Mutating a nanobody against a bacterial AsnC family transcriptional regulator

The starting design was a 122-residue nanobody that sat with CDR1 and CDR2 against a helix of its target, a bacterial AsnC family transcriptional regulator. CDR3 covered a neighboring patch of leucines and the surrounding loops.

Target sequence: MGSARLGHPVLDDTDQAILASLAGGKGRPTSEIAEAIALTPRATRTRLARLVGRGLVREIGTGPQDPQRRYYLADRGPA

Starting nanobody: QVQLQESGGGLVQAGGSLRLSCAASGTIDNIVFWGWYRQAPGKERELVAGILSRGGTNYADSVKGRFTISRDNAKNTVYLQMNSLKPEDTAVYYCAVLVADYGRDPYIQNYWGQGTQVTVSS

The predicted pose of the binder on its target:
Amino acid sequence: MGSARLGHPVLDDTDQAILASLAGGKGRPTSEIAEAIALTPRATRTRLARLVGRGLVREIGTGPQDPQRRYYLADRGPA
Amino acid sequence: QVQLQESGGGLVQAGGSLRLSCAASGTIDNIVFWGWYRQAPGKERELVAGILSRGGTNYADSVKGRFTISRDNAKNTVYLQMNSLKPEDTAVYYCAVLVADYGRDPYIQNYWGQGTQVTVSS
């Protein structure tokens, strides 16, 4: 319970860059994120999927092929 | 919870310099990114300069070569050195931090300071 940070992977440079690109509160499509971090869209989607699965990023859209799909920080707000 | 205090803003003539400071306090263990943003009246807030906890820096094209972000980890403070200031740099400047922890109870939060006014006269 309280020892989850031992043995967990840290956010690497790419993860931090993705999260930083979303830090302005504005949702972004994969293409804008990929451009901001200088990666291919495919590599960026792979990282985003992991961050979504870990609960740090939220994906909003109407389906997997939605060109308006956007990613946001999964910001919890103050306690 | 994180509290941010910006300082160093003011009025300066074009060509001048200012140094902004942002001190963080509170639960600051998992900061992954420090950023300086600015917002001029009627415009969207934009990232000016940022520094990742792992060391990478990023700058808006409009400030490259004039502004430098740096960090003093012992004081939990970031600085923005602003040289060769132009009237177009006039804005409220905000410090922001991104805190992230992604264990079993993931937590991500963007914290913002109240802002400091920078005014560059021609």

Numbering is sequential along each chain and follows no antibody scheme. The nanobody's Val32, Phe33, Leu52, Ser53 and Arg54 lined the target from Asp12 to Ala23, while its Leu98 and Ile108 met the patch formed by target Leu19, Leu56 and Leu73. All structures and binding changes here were computational predictions, unconfirmed by measurement.

Trial 1 put valine in place of Ile108, which touched target Leu19, Leu56, Leu73 and Ala74 and shared a backbone hydrogen bond with Arg76. Predicted binding was essentially unchanged, and the start remained the running best. Valine kept that bond and traded target Leu19 for Asp75, apparently an even exchange.

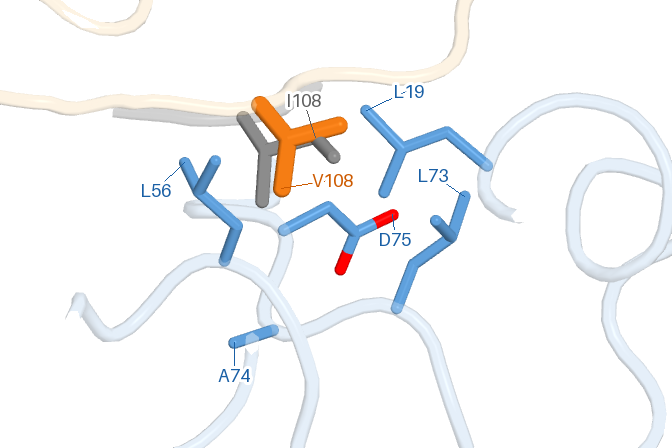
Valine (orange) in place of Ile108 (gray), with target Leu19, Leu56, Leu73, Ala74 and Asp75 in blue. The close-ups each come from a single predicted structure, whose polar contacts are dashed; the text goes by what most predictions agree on, which may be fewer bonds.

Trial 2 put leucine in place of Ala100, which only grazed target Leu11 and Leu19. The calculation strongly disfavored it. No reliable pose emerged, so crowding by the larger side chain is only a guess.

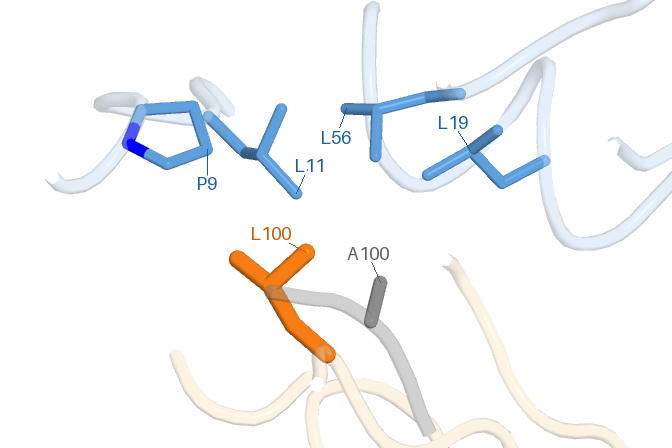
Leucine in place of Ala100, near target Pro9, Leu11, Leu19 and Leu56.

Trial 3 put tyrosine in place of both Phe33, which lay against target Ala20 and Ala23, and Asp105, which formed a salt bridge with target Arg76. The pair was predicted to improve binding and became the running best. Tyr33 kept both alanine contacts, while Tyr105 found no steady partner. The nanobody's Asn30 and Ala100 gained contacts with target His8 and Pro9, though its Ile108 lost the backbone bond to target Arg76. The loops may have settled better overall, but neither mutation could be credited alone.

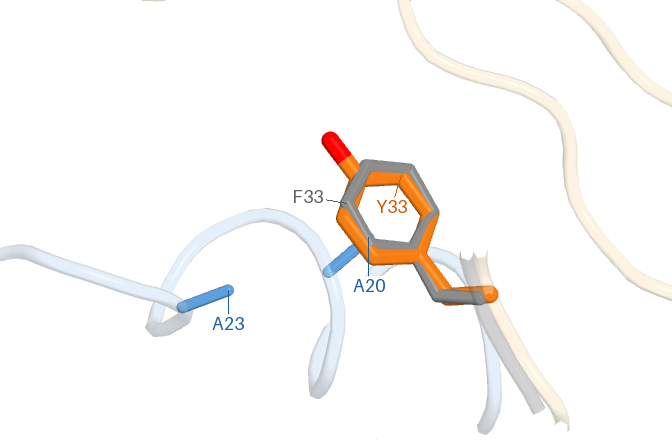
Tyrosine in place of Phe33, beside target Ala20 and Ala23.

Trial 4 put arginine in place of Pro106 and glutamine in place of both Tyr107 and Asn110. The old residues touched target Asp75, Gly55 and Leu73, respectively, and the asparagine also hydrogen-bonded to the backbone of target Gly24. The set was predicted to impair binding severely. Arg106 bonded to target His8, Gln107 met target Arg76, and Gln110 added target Ala23 to the old contacts. However, the pose shifted and earlier contacts along target Gly7 to Pro9 disappeared, perhaps because CDR3 had lost the stiffness proline provides.

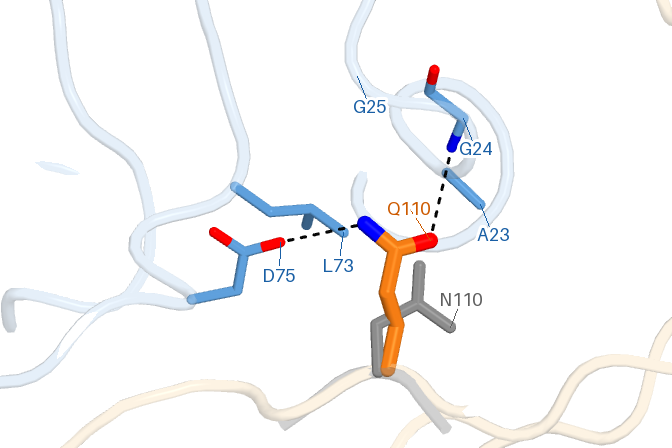
Glutamine in place of Asn110, with target Ala23, Gly24 and Leu73.

Trial 5 combined asparagine in place of the nanobody's Arg54, the salt-bridge partner of target Asp13, with threonine in place of Tyr102, which rested on target Ala4, Gly7 and Pro9. The calculation heavily disfavored the pair. The variant could not be placed with confidence, possibly because two separate anchors were shortened at once.

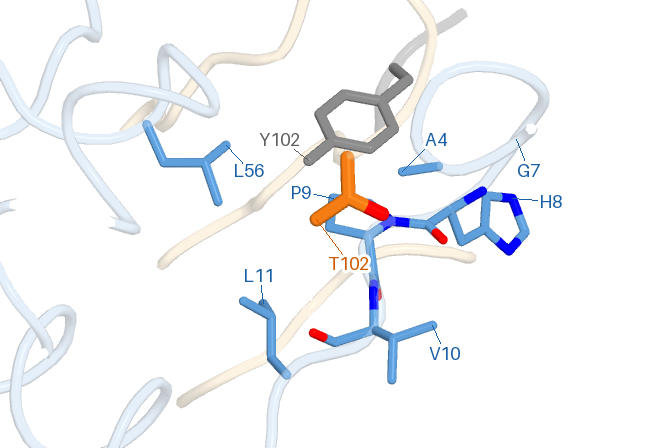
Threonine in place of Tyr102, overlaid on the earlier pose near target Ala4, Gly7 and Pro9.

Trial 6 put isoleucine in place of both Val32 and Leu98, and leucine in place of Asn110. Val32 touched target Gln16, Leu98 touched target Leu19, Ala23 and Leu73, and Asn110 met target Gly24 and Leu73. The calculation favored the set, which was carried forward. Ile32 now also reached target Leu11 and Leu19, Ile98 kept both leucine contacts, and Leu110 lay against target Ala23 and Leu73 without the old hydrogen bond. Better nonpolar coverage was the likely benefit, although the individual contributions were not separated.

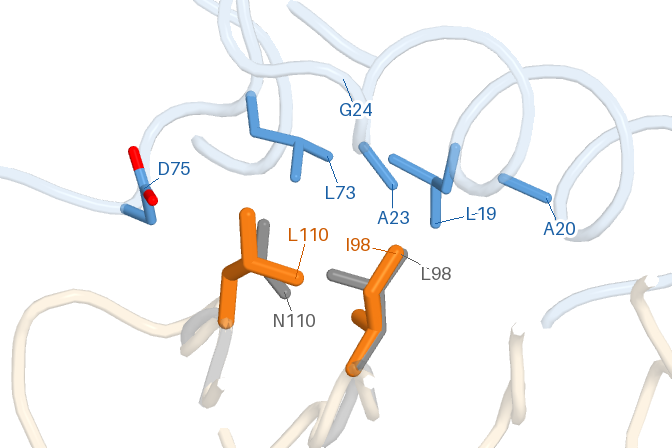
Isoleucine in place of Leu98 and leucine in place of Asn110, with target Leu19, Ala23 and Leu73.

Trial 7 tested asparagine in place of the nanobody's Arg54 alone. The arginine lay along target Asp12, Asp13 and Gln16, with a salt bridge to Asp13 and a backbone hydrogen bond to Gln16. The mutation was predicted to impair binding greatly. Asparagine made only a hydrogen bond to target Asp13, suggesting that this acidic spot called for arginine's reach and positive charge.

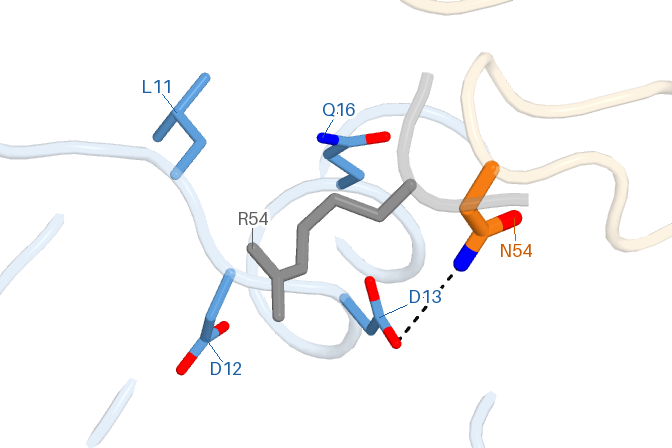
Asparagine in place of nanobody Arg54, facing target Asp12, Asp13 and Gln16.

Trial 8 again put valine in place of Ile108, which now touched target Leu19, Leu56, Leu73, Ala74 and Asp75. It was predicted to improve binding and joined the running best. Valine stayed on target Leu56 and Leu73 and formed a backbone hydrogen bond with target Asp75, which the nanobody's Gln109 and Leu110 also engaged. The smaller side chain probably let the backbones draw together. In trial 1, isoleucine already had a backbone bond, which may explain why the same mutation offered nothing there.

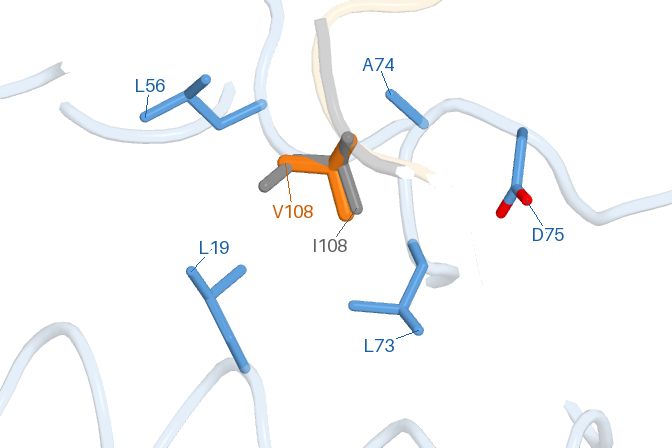
Valine in place of Ile108, among target Leu56, Leu73 and Asp75.

Trial 9 put asparagine in place of Tyr33, which covered target Ala20 and Ala23, and isoleucine in place of Leu52, which touched target Gln16 and Ala17. The pair was strongly disfavored by the calculation. Asn33 hardly reached the helix, Ile52 exchanged target Ala17 for Asp13, and the nanobody's Arg54 lost some of its hold. New framework contacts apparently could not make up for losing a broad ring over two small alanines and disturbing CDR2.

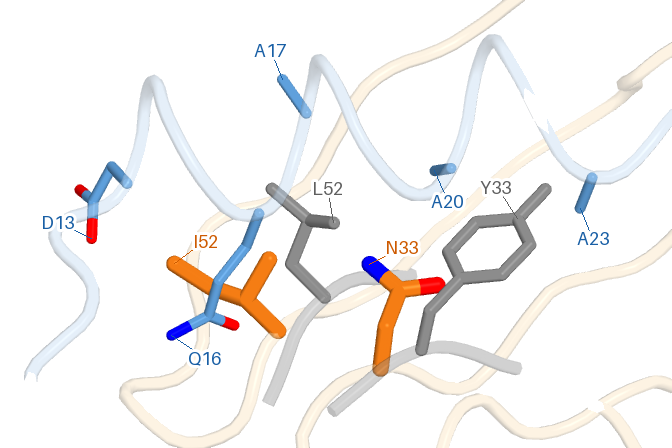
Isoleucine in place of Leu52 and asparagine in place of Tyr33, along target Gln16, Ala17, Ala20 and Ala23.

Trial 10 put serine in place of Tyr107, which leaned on target Gly55. This was predicted to impair binding sharply. Serine only brushed target Leu56 and Ala74. Farther away, CDR1 let go of target His8, and framework Glu44 lost its salt bridge with target Lys26. The ring may have steadied the whole pose more than its modest contact suggested.

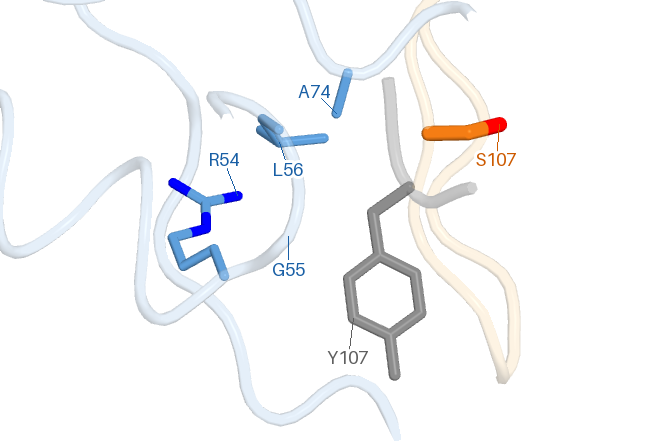
Serine in place of Tyr107, near target Gly55, Leu56 and Ala74.

Trial 11 put proline in place of Leu52, which sat on target Gln16 and Ala17, and histidine in place of Ser53, which hydrogen-bonded to that glutamine. The calculation disfavored them by a wide margin. Pro52 kept only the glutamine contact, His53 lost the hydrogen bonds, and the nanobody's Ile32 came off the helix. Proline's constrained backbone and histidine's bulk could each have spoiled the close fit.

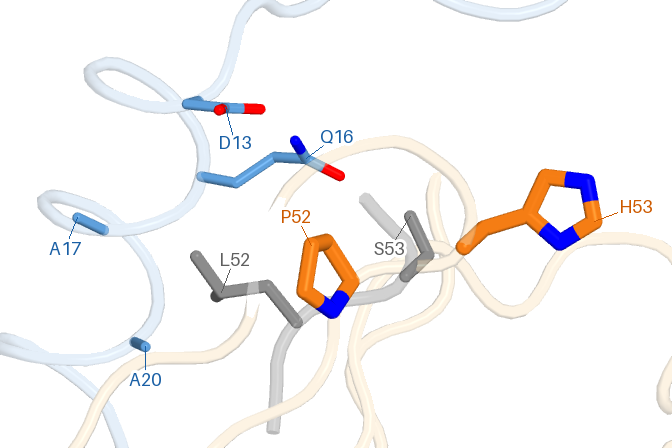
Proline in place of Leu52 and histidine in place of Ser53, with target Gln16 and Ala17.

Trial 12 put leucine in place of Ile98, which touched target Leu19 and Leu73, and methionine in place of Leu110, which engaged target Ala23, Leu73, Asp75 and Arg76. Together they were predicted to impair binding severely. Leu98 kept the same partners, while Met110 lost target Arg76, and some contacts with target Gly7, His8 and Gln16 slipped elsewhere. These modest differences did not fully explain so large a penalty.

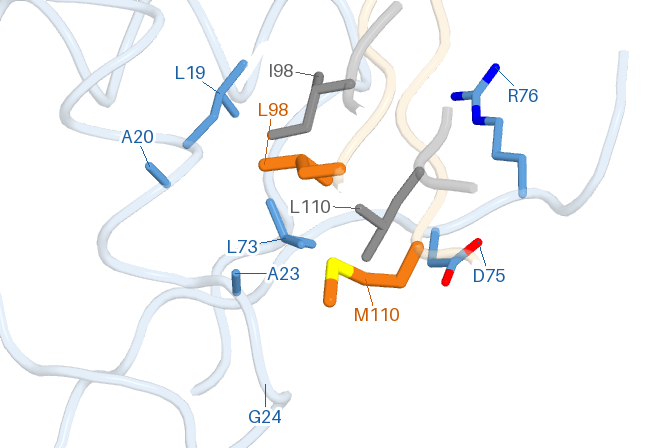
Methionine in place of Leu110 and leucine in place of Ile98, with target Leu19, Leu73 and Arg76.

Trial 13 paired leucine in place of Ala100, now resting on target Pro9, with histidine in place of Asp101, which skimmed target Gly7, His8 and Pro9. The calculation strongly disfavored the pair. Leu100 moved to target Leu11, His101 had no lasting contact, and the nanobody's hydrogen bonds to target Gly7 and His8 vanished. Taken with trial 2, this suggested too little room for leucine at position 100.

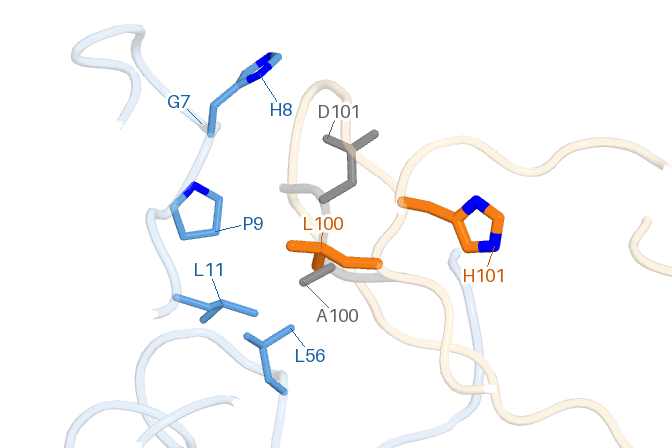
Leucine in place of Ala100 and histidine in place of Asp101, beside target Gly7, His8, Pro9 and Leu11.

Trial 14 put tryptophan in place of Tyr33, which lay over target Ala20 and Ala23, and aspartate in place of Leu110, which pressed against target Ala23, Leu73 and Arg76. The combination was predicted to impair binding greatly. There was no dependable pose to interpret, but an oversized ring or a charge against nonpolar surface could have been responsible.

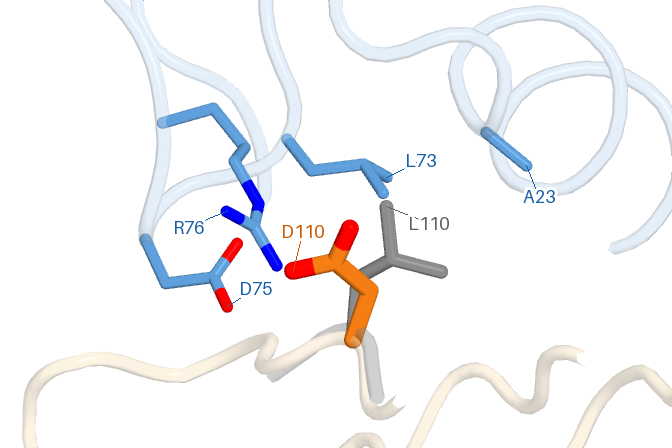
Aspartate in place of Leu110, overlaid on the earlier pose with target Ala23, Leu73, Asp75 and Arg76.

Trial 15 put asparagine in place of Leu52, the neighbor of target Gln16 and Ala17. The calculation disfavored it. Asparagine hydrogen-bonded to target Asp13 and Gln16 but left Ala17, and CDR1 lost contacts with target His8 and Leu19. Polar groups must shed water to pair up, so the new bonds probably did not repay the lost packing.

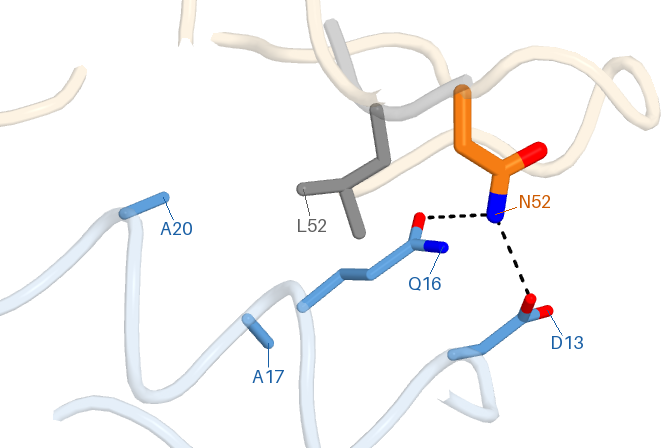
Asparagine in place of Leu52, with target Asp13, Gln16 and Ala17.

Trial 16 put tyrosine in place of both Ile32 and Arg54 of the nanobody, and tryptophan in place of Tyr102. The isoleucine touched target Gln16 and Leu19, the arginine paired with target Asp13, and Tyr102 held target Gly7 and Pro9. The set was heavily disfavored by the calculation. Tyr32 traded target Leu19 for Leu11, and Tyr54 bonded to the backbone of target Leu11 but offered no salt bridge. Trp102 met target His8, Pro9 and Leu56 while losing the backbone bond to Gly7. The missing charge fit the lesson of trial 7, though any of the mutations may have contributed.

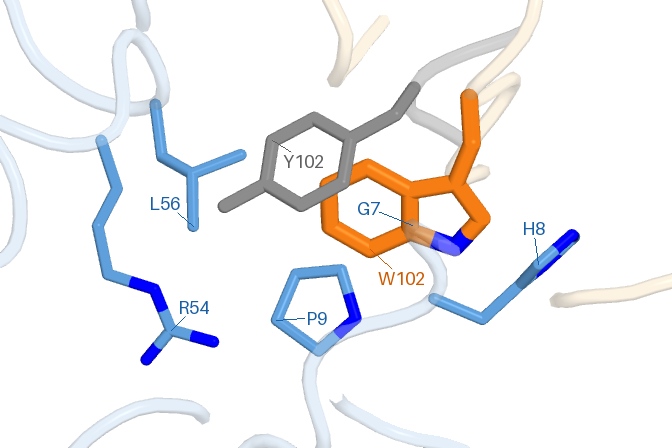
Tryptophan in place of Tyr102, near target Gly7, His8, Pro9 and Leu56.

Trial 17 put valine in place of Pro106, which touched target Ala74 and Asp75, and phenylalanine in place of Val108, which sat on target Leu56 and Leu73. The pair was predicted to impair binding severely. No trustworthy pose was found. The ring may have been too bulky for the backbone pairing with target Asp75, and removing proline may have loosened the loop.

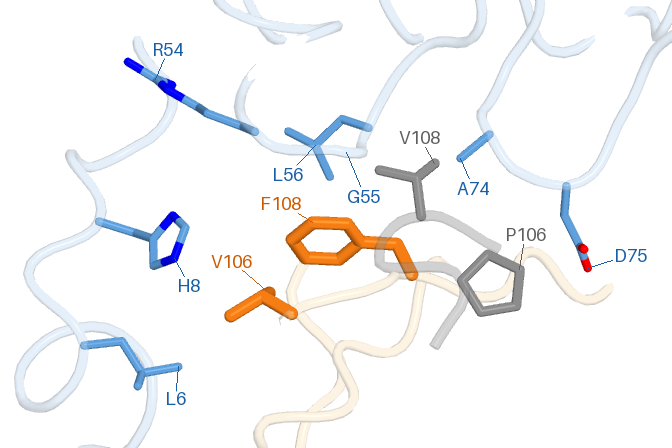
Phenylalanine in place of Val108 and valine in place of Pro106, with target Leu56, Ala74 and Asp75.

The best design overall came from trial 8 and was strongly favored over the start, with a confidently predicted interface. It carried Tyr33 and Tyr105 from trial 3, Ile32, Ile98 and Leu110 from trial 6, and Val108.

Final nanobody: QVQLQESGGGLVQAGGSLRLSCAASGTIDNIIYWGWYRQAPGKERELVAGILSRGGTNYADSVKGRFTISRDNAKNTVYLQMNSLKPEDTAVYYCAVIVADYGRYPYVQLYWGQGTQVTVSS

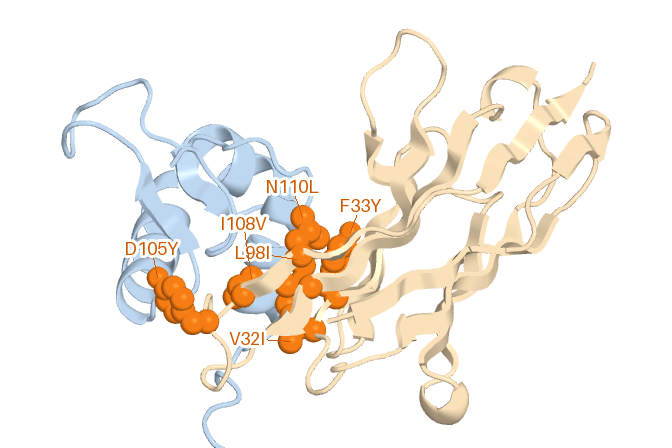
The final complex, with the target pale blue, the nanobody pale orange and side chains that differ from the start as orange spheres.

Along the target helix, the predictions favored a binder with Arg54 against target Asp13, a small polar Ser53 at target Gln16, aliphatic Ile32 and Leu52 alongside, and a tyrosine-sized ring at 33 over target Ala20 and Ala23. On the leucine patch, they favored the binder's branched, nonpolar Ile98, Val108 and Leu110, with CDR3 close enough for backbone bonding to target Asp75. They also favored keeping the binder's small Ala100 and aromatic Tyr102 by target Pro9, its rigid Pro106, and its Tyr107 over target Gly55. The evidence was cleanest at binder positions 52, 54, 100, 107 and 108, which were each mutated alone. The predictions argued against removing the positive charge at 54, adding bulk at 100 or 108, and swapping well-packed side chains for short polar ones, even when new hydrogen bonds formed.